Student: The target is a BolA family transcriptional regulator. Which part of it does this 82-residue minibinder cover?

Target sequence: MTAEELQSLIAAGLPCQHLRVEGDGRHWSAVIVSAEFEGKRLIQRHQRVYATLGARMHTDEVHALSMKTLTPAEWAASPDLH

Starting binder: GLSALVRAAAARAERMIDRLPDPDDRILARQLLELLKEAVEDGGLMPTFMGMARASMRHMTPQGRRVVRRITRNLVEAKRAQ

This is the structural model for those sequences.
Amino acid sequence: MTAEELQSLIAAGLPCQHLRVEGDGRHWSAVIVSAEFEGKRLIQRHQRVYATLGARMHTDEVHALSMKTLTPAEWAASPDLH
Amino acid sequence: GLSALVRAAAARAERMIDRLPDPDDRILARQLLELLKEAVEDGGLMPTFMGMARASMRHMTPQGRRVVRRITRNLVEAKRAQ
């Protein structure tokens, strides 16, 4: 699996204002910005992203995924992540 | 916010995680620690956290799993002690 494929899976299941996935096939780093995260706790945001991956969560395809899950307002307030 | 007892337990957890030799274990444990901090403050989220931790731990070494179970117990105990 490539970073582009993982990014496509997330984008297909979650409307994102910004989405960036980097990785080497084992370590993945994602910045995920979605209005759907408004009013959601961190656990709920992560759970929502995992839902876009479906059965792939149970394979080695998505091994170590580090995520920052932000609302558009939080994204605007985080210039260090741009 | 987190209490002083929970913050101290989280700092100890970070040191335990930093000592894990497997880099994937460190990535997964750090992410689980951030979720755990939220779950101890909102006990209704503990079952969701435990499910996510179990899924992540299947990708970890036995040493990494032991550390995650230990930091989980320690933060829960610290929350109950406040």

Tutor: The site spans a target helix bearing L42, I43, H46 and Y50, strand residues H27 and A64 to M67, and nearby loops, one carrying R41. The binder meets it mainly with helices 2 and 3. All structures and binding outcomes here come from computation, and none is measured.

Student: What happens with the binder swap E38->Q?

Tutor: Predicted affinity falls sharply. In helix 2, E38 forms a salt bridge with target R41 and hydrogen bonds to the backbone of L42 and I43. With glutamine, the binder cannot be placed reliably. Those backbone groups begin a target helix, where a negative charge is generally welcome, so a neutral amide may be a poor substitute.

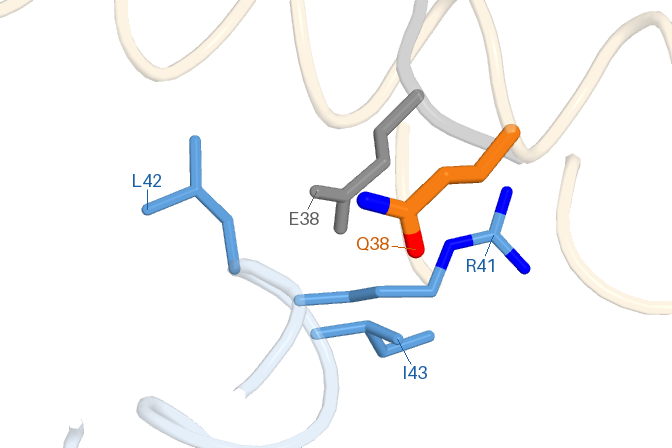
Binder swap E38->Q, with the old side chain gray, the new one orange, and target R41, L42 and I43 blue. Dashes in these pictures mark polar contacts in a single prediction; only those that persist from model to model count as bonds in the text.

Student: How does T48->L, in helix 3, fare?

Tutor: It is about level with the starting design in silico. Threonine touches target I43, while leucine also reaches Q44 and Q47. Binder F49 settles against I43 too, but binder R58 loses its hydrogen bond to the backbone of target H58. The changes may offset each other, and the swap is not kept.

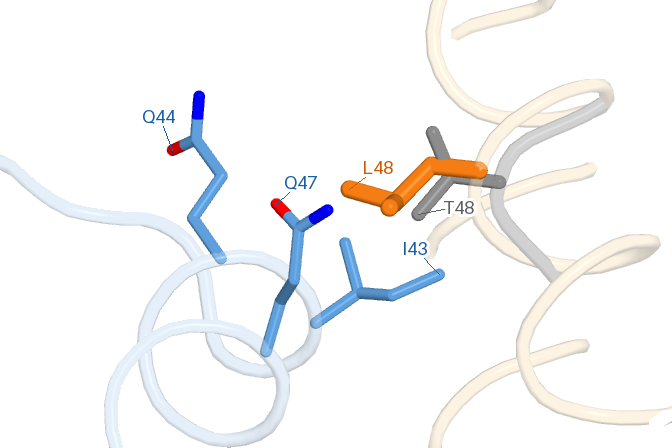
T48->L beside target I43, Q44 and Q47.

Student: And T48->R at the same position?

Tutor: That is expected to reduce affinity greatly. Where threonine rests on target I43, the arginine mutant has no dependable binding arrangement. Since leucine is tolerated, arginine's length or charge is the likely problem.

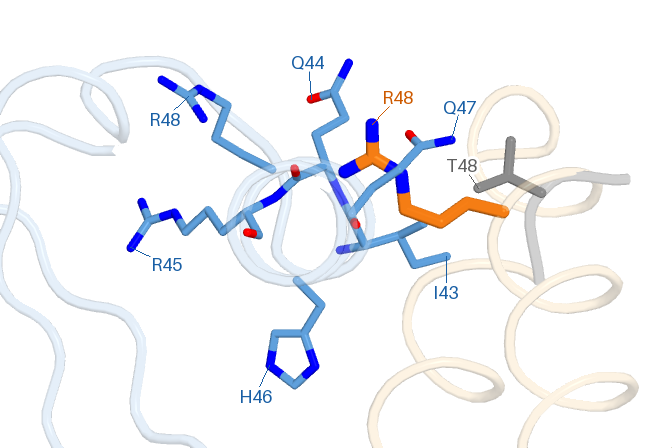
Binder T48->R, overlaid on the earlier design's pose, with target I43, Q44, H46 and Q47.

Student: What about its neighbor, F49->N?

Tutor: This mutant underperforms badly in silico. F49 only grazes target I43, yet with asparagine the prediction settles on no trustworthy complex. So faint a contact does not explain the loss; perhaps the ring supports the binder's own fold.

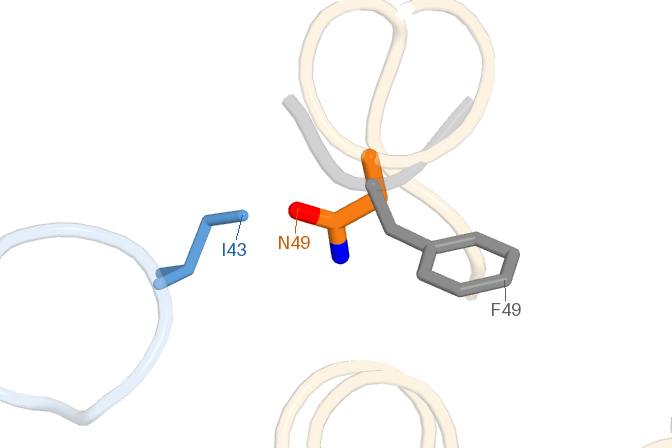
F49->N near target I43.

Student: What does M52->L do, further along helix 3?

Tutor: It is expected to enhance affinity, and this mutant becomes the running best. Methionine lies against target H46 and Y50, and leucine keeps only Y50. Elsewhere, binder T48 gains contact with target Q47 and binder H59 hydrogen bonds to the backbone of target V62, while binder L45 leaves target R41. The shorter, branched side chain may let the helix seat better.

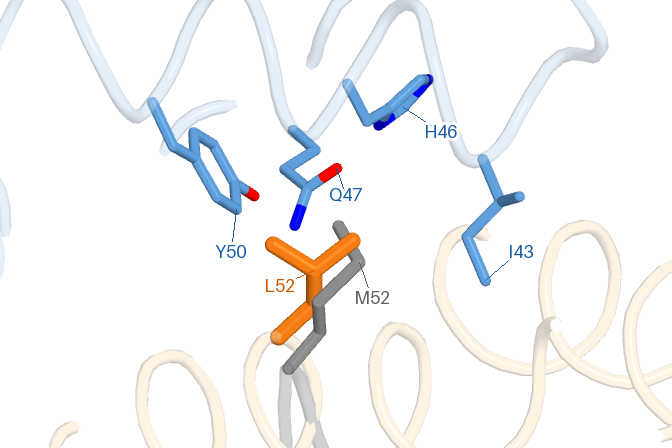
M52->L among target I43, H46, Q47 and Y50.

Student: On that background, what comes of A55->F?

Tutor: Predicted affinity hardly moves, so alanine stays. From helix 3, A55 just brushes target M57, whereas phenylalanine presses on both Y50 and M57. Binder L45 regains target R41, but binder R58 loses its backbone hydrogen bond to target H58. Covering more surface brings no net benefit here.

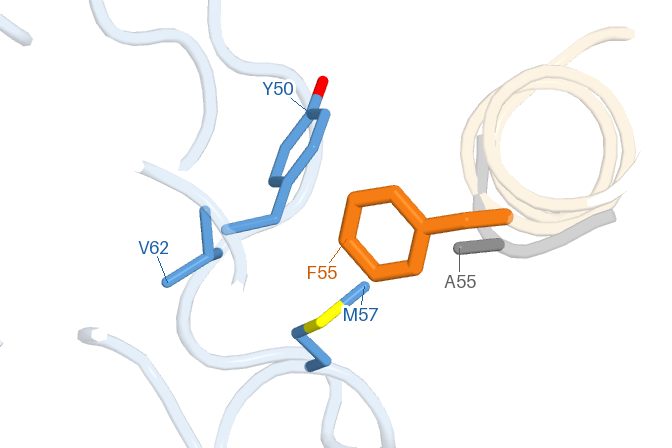
A55->F with target Y50, M57 and V62.

Student: How about L45->Y?

Tutor: Predicted affinity rises, making L45->Y/M52->L the running best. Leucine, early in helix 3, contacts target I43. Tyrosine preserves that and adds both packing and a hydrogen bond with target Q44, although binder D42 loses its salt bridge to target R41. A ring with a polar tip plausibly suits this spot, where a hydrophobic residue adjoins an amide.

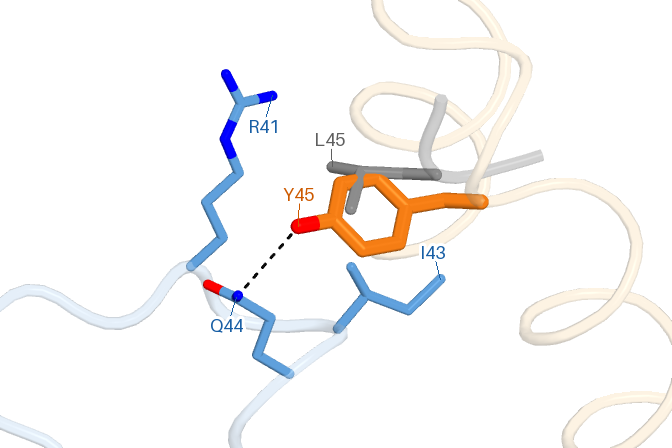
L45->Y beside target R41, I43 and Q44.

Student: What is the effect of V76->I, in helix 4?

Tutor: It is computed to be about neutral and is not carried forward. Neither side chain has any lasting contact with the target, which fits a conservative swap away from the interface.

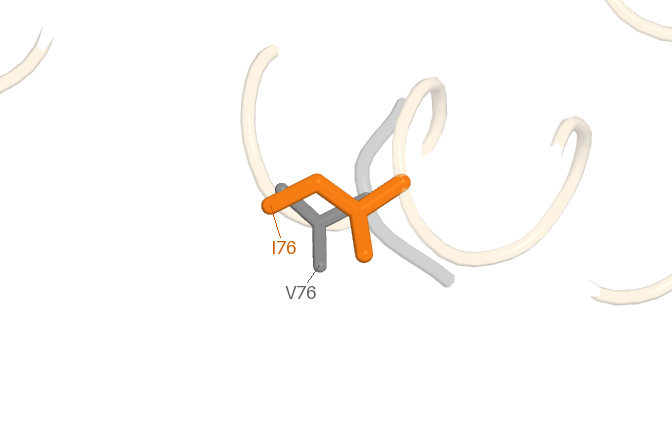
V76->I, with no target residue near enough to draw.

Student: And reversing a charge in helix 3 with R58->E?

Tutor: Predicted affinity stays much the same, and arginine is retained. In the running best, R58 hydrogen bonds to the backbone of target M57. Glutamate instead touches and hydrogen bonds to target H58, while binder D24 picks up target H63 and binder L52 reaches target Q47. This target surface seems to accommodate either charge.

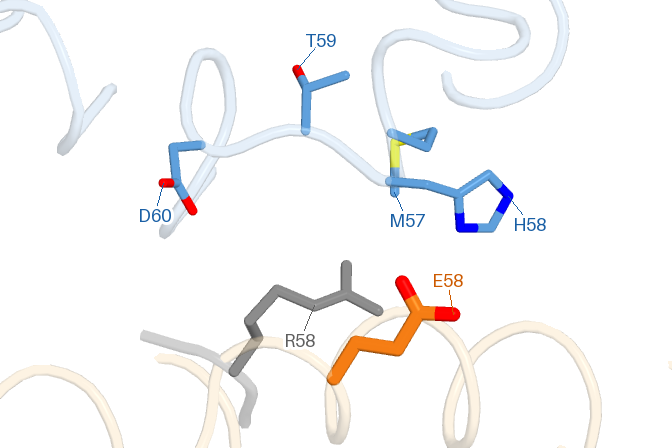
Binder R58->E near target M57, H58, T59 and D60.

Student: What does L35->E do in helix 2?

Tutor: It is computed to be strongly unfavorable. Leucine nestles against target L42, I43 and H46. Glutamate loses L42, keeps the other two and hydrogen bonds to H46. Binder Q31 also gains a hydrogen bond to target Y50, and binder E38 and D42 form salt bridges with target R41. These additions probably cannot repay the cost of burying a charge in a hydrophobic patch.

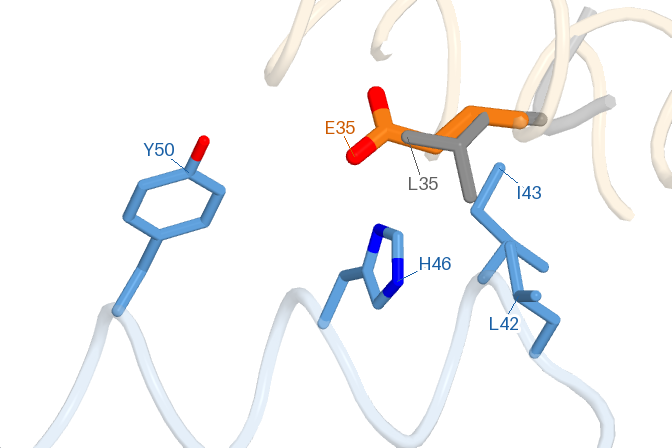
L35->E among target L42, I43, H46 and Y50.

Student: What about D42->E, in the binder's loop between helices 2 and 3?

Tutor: The mutant underperforms the running best in silico. Aspartate scarcely reaches target R41, while the longer glutamate lies against it and forms a salt bridge. Binder D24 and L52 gain contacts with target A64 and Q47, respectively, but binder E38 stops packing against target I43. Disturbing E38 may cost more than the bridge provides.

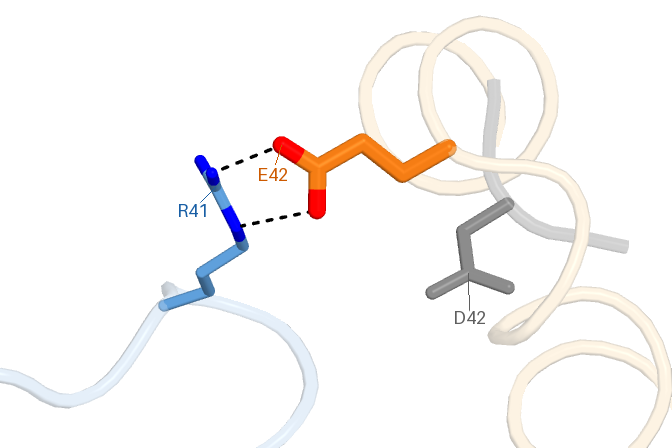
Binder D42->E next to target R41.

Student: How does Y45->R compare?

Tutor: Predicted affinity falls steeply, so tyrosine stays. Arginine still contacts target I43 and Q44, but it lacks the hydrogen bond to Q44 and brings its positive charge up against target R41. Repulsion and the missing bond are both plausible causes.

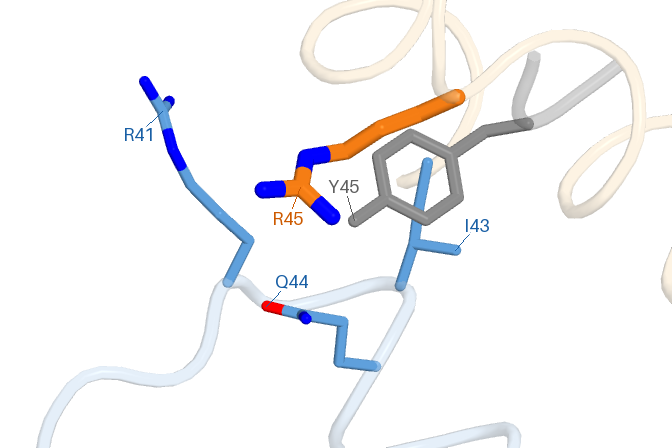
Binder Y45->R with target R41, I43 and Q44.

Student: And L52->F?

Tutor: That swap is expected to reduce affinity. Leucine touches target Y50, and phenylalanine spreads over I43, H46 and Q47 as well. However, binder D24 loses its hydrogen bond and packing with target H27. The ring may shift the binder's seating. Both methionine and phenylalanine reach more of the target here than leucine and fare worse, suggesting that fit matters more than reach.

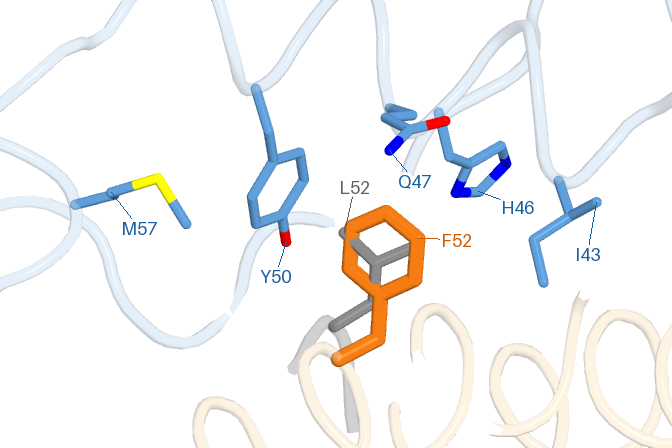
L52->F among target I43, H46, Q47, Y50 and M57.

Student: What happens with F49->L?

Tutor: It is computed to be highly unfavorable. Leucine makes firmer contact with target I43 than phenylalanine does, so the contacts offer no explanation. Taken with the asparagine mutant, this suggests that hydrophobicity alone is insufficient and that the ring's size or shape matters.

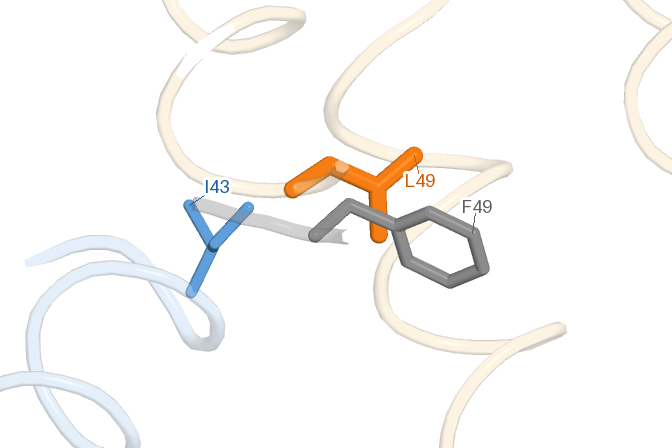
F49->L beside target I43.

Student: What does D24->I do, early in helix 2?

Tutor: This mutant outperforms the running best by a wide margin in silico and takes its place. Aspartate touches and hydrogen bonds to target H27. Isoleucine gives up that bond and lies against both R26 and H27. Binder I27 now meets target H27 too, while binder L52 and A55 gain target H46 and Y50, respectively. A histidine ring and an arginine's carbon chain offer nonpolar surface, which isoleucine may cover without the cost of stripping water from a charge.

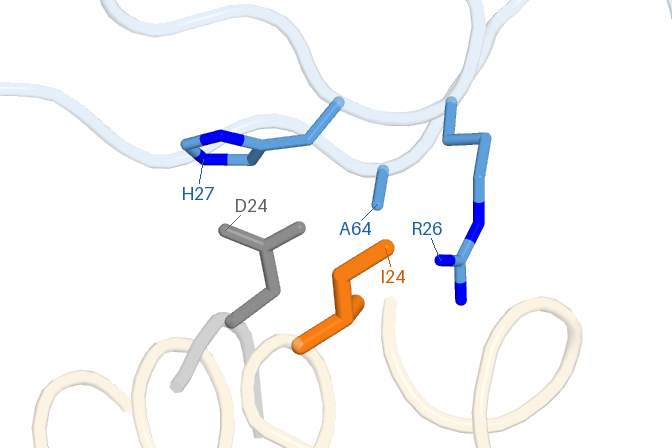
D24->I near target R26, H27 and A64.

Student: With that in place, how does E38->M fare?

Tutor: A large fall in affinity is predicted. Glutamate contacts target R41, L42 and I43 and hydrogen bonds to the backbone of the latter two, whereas methionine leaves the binder's placement uncertain. E38 has no salt bridge to R41 in this background, so this result and the glutamine one together point to the carboxylate's backbone bonds as the likely requirement.

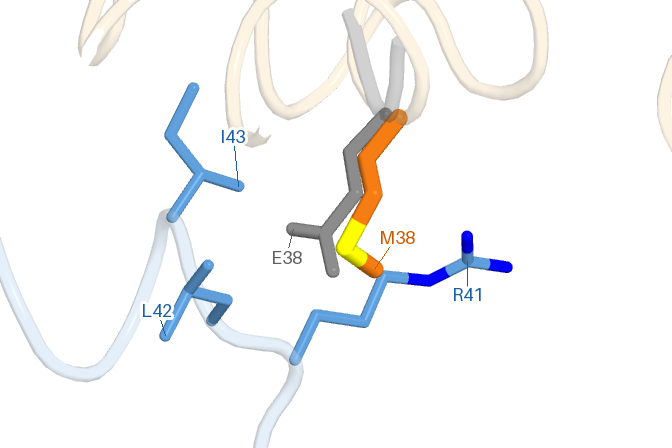
E38->M, overlaid on the earlier design's pose, with target R41, L42 and I43.

Student: And L28->I?

Tutor: Predicted affinity is essentially unchanged, and leucine stays. Either isomer rests on target A64 from helix 2, so that contact appears indifferent to where the side chain branches.

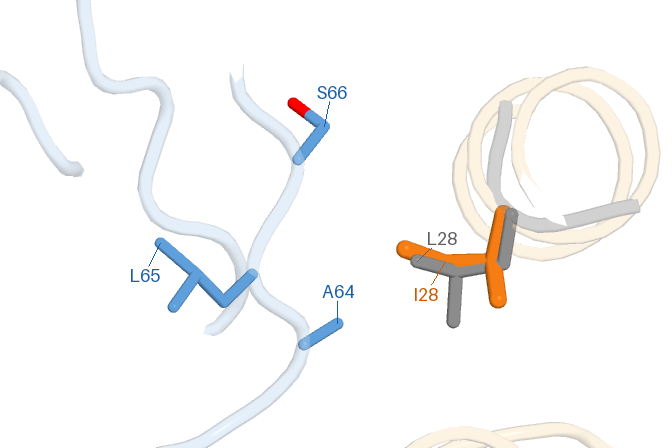
L28->I beside target A64, L65 and S66.

Student: Which design is best overall?

Tutor: It is D24->I/L45->Y/M52->L, which far outperforms the starting design in silico and has a confidently predicted interface.

Its sequence: GLSALVRAAAARAERMIDRLPDPIDRILARQLLELLKEAVEDGGYMPTFMGLARASMRHMTPQGRRVVRRITRNLVEAKRAQ

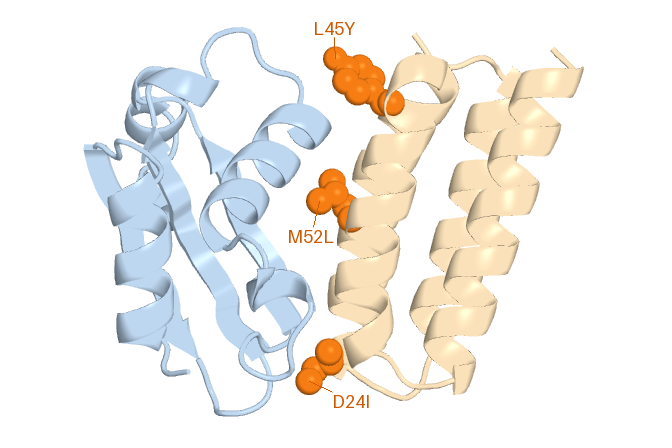
The whole final complex, with the target pale blue, the binder pale orange, and the side chains from D24->I/L45->Y/M52->L as orange spheres.

Student: So what does this target want from a binder?

Tutor: On helix 2, the predictions favor glutamate at 38 to cap the backbone of target L42 and I43, leucine at 35 against target L42, I43 and H46, and a hydrophobic isoleucine at 24 over target R26 and H27. Binder Q31 hydrogen bonds to the backbone of target L65 and M67, though no swap tests it. On helix 3, they favor tyrosine at 45 to touch target I43 and hydrogen bond to Q44, a compact leucine at 52 against target Y50, and phenylalanine kept at 49.

They disfavor arginine at binder positions 45 and 48, glutamate at 35 or 42, a neutral replacement at 38, and a bulky ring at 52. Binder positions 28, 55, 58 and 76 tolerate the swaps tried. Extra contacts or salt bridges alone do not reliably raise predicted affinity, so each swap is best judged by its effect on the whole interface.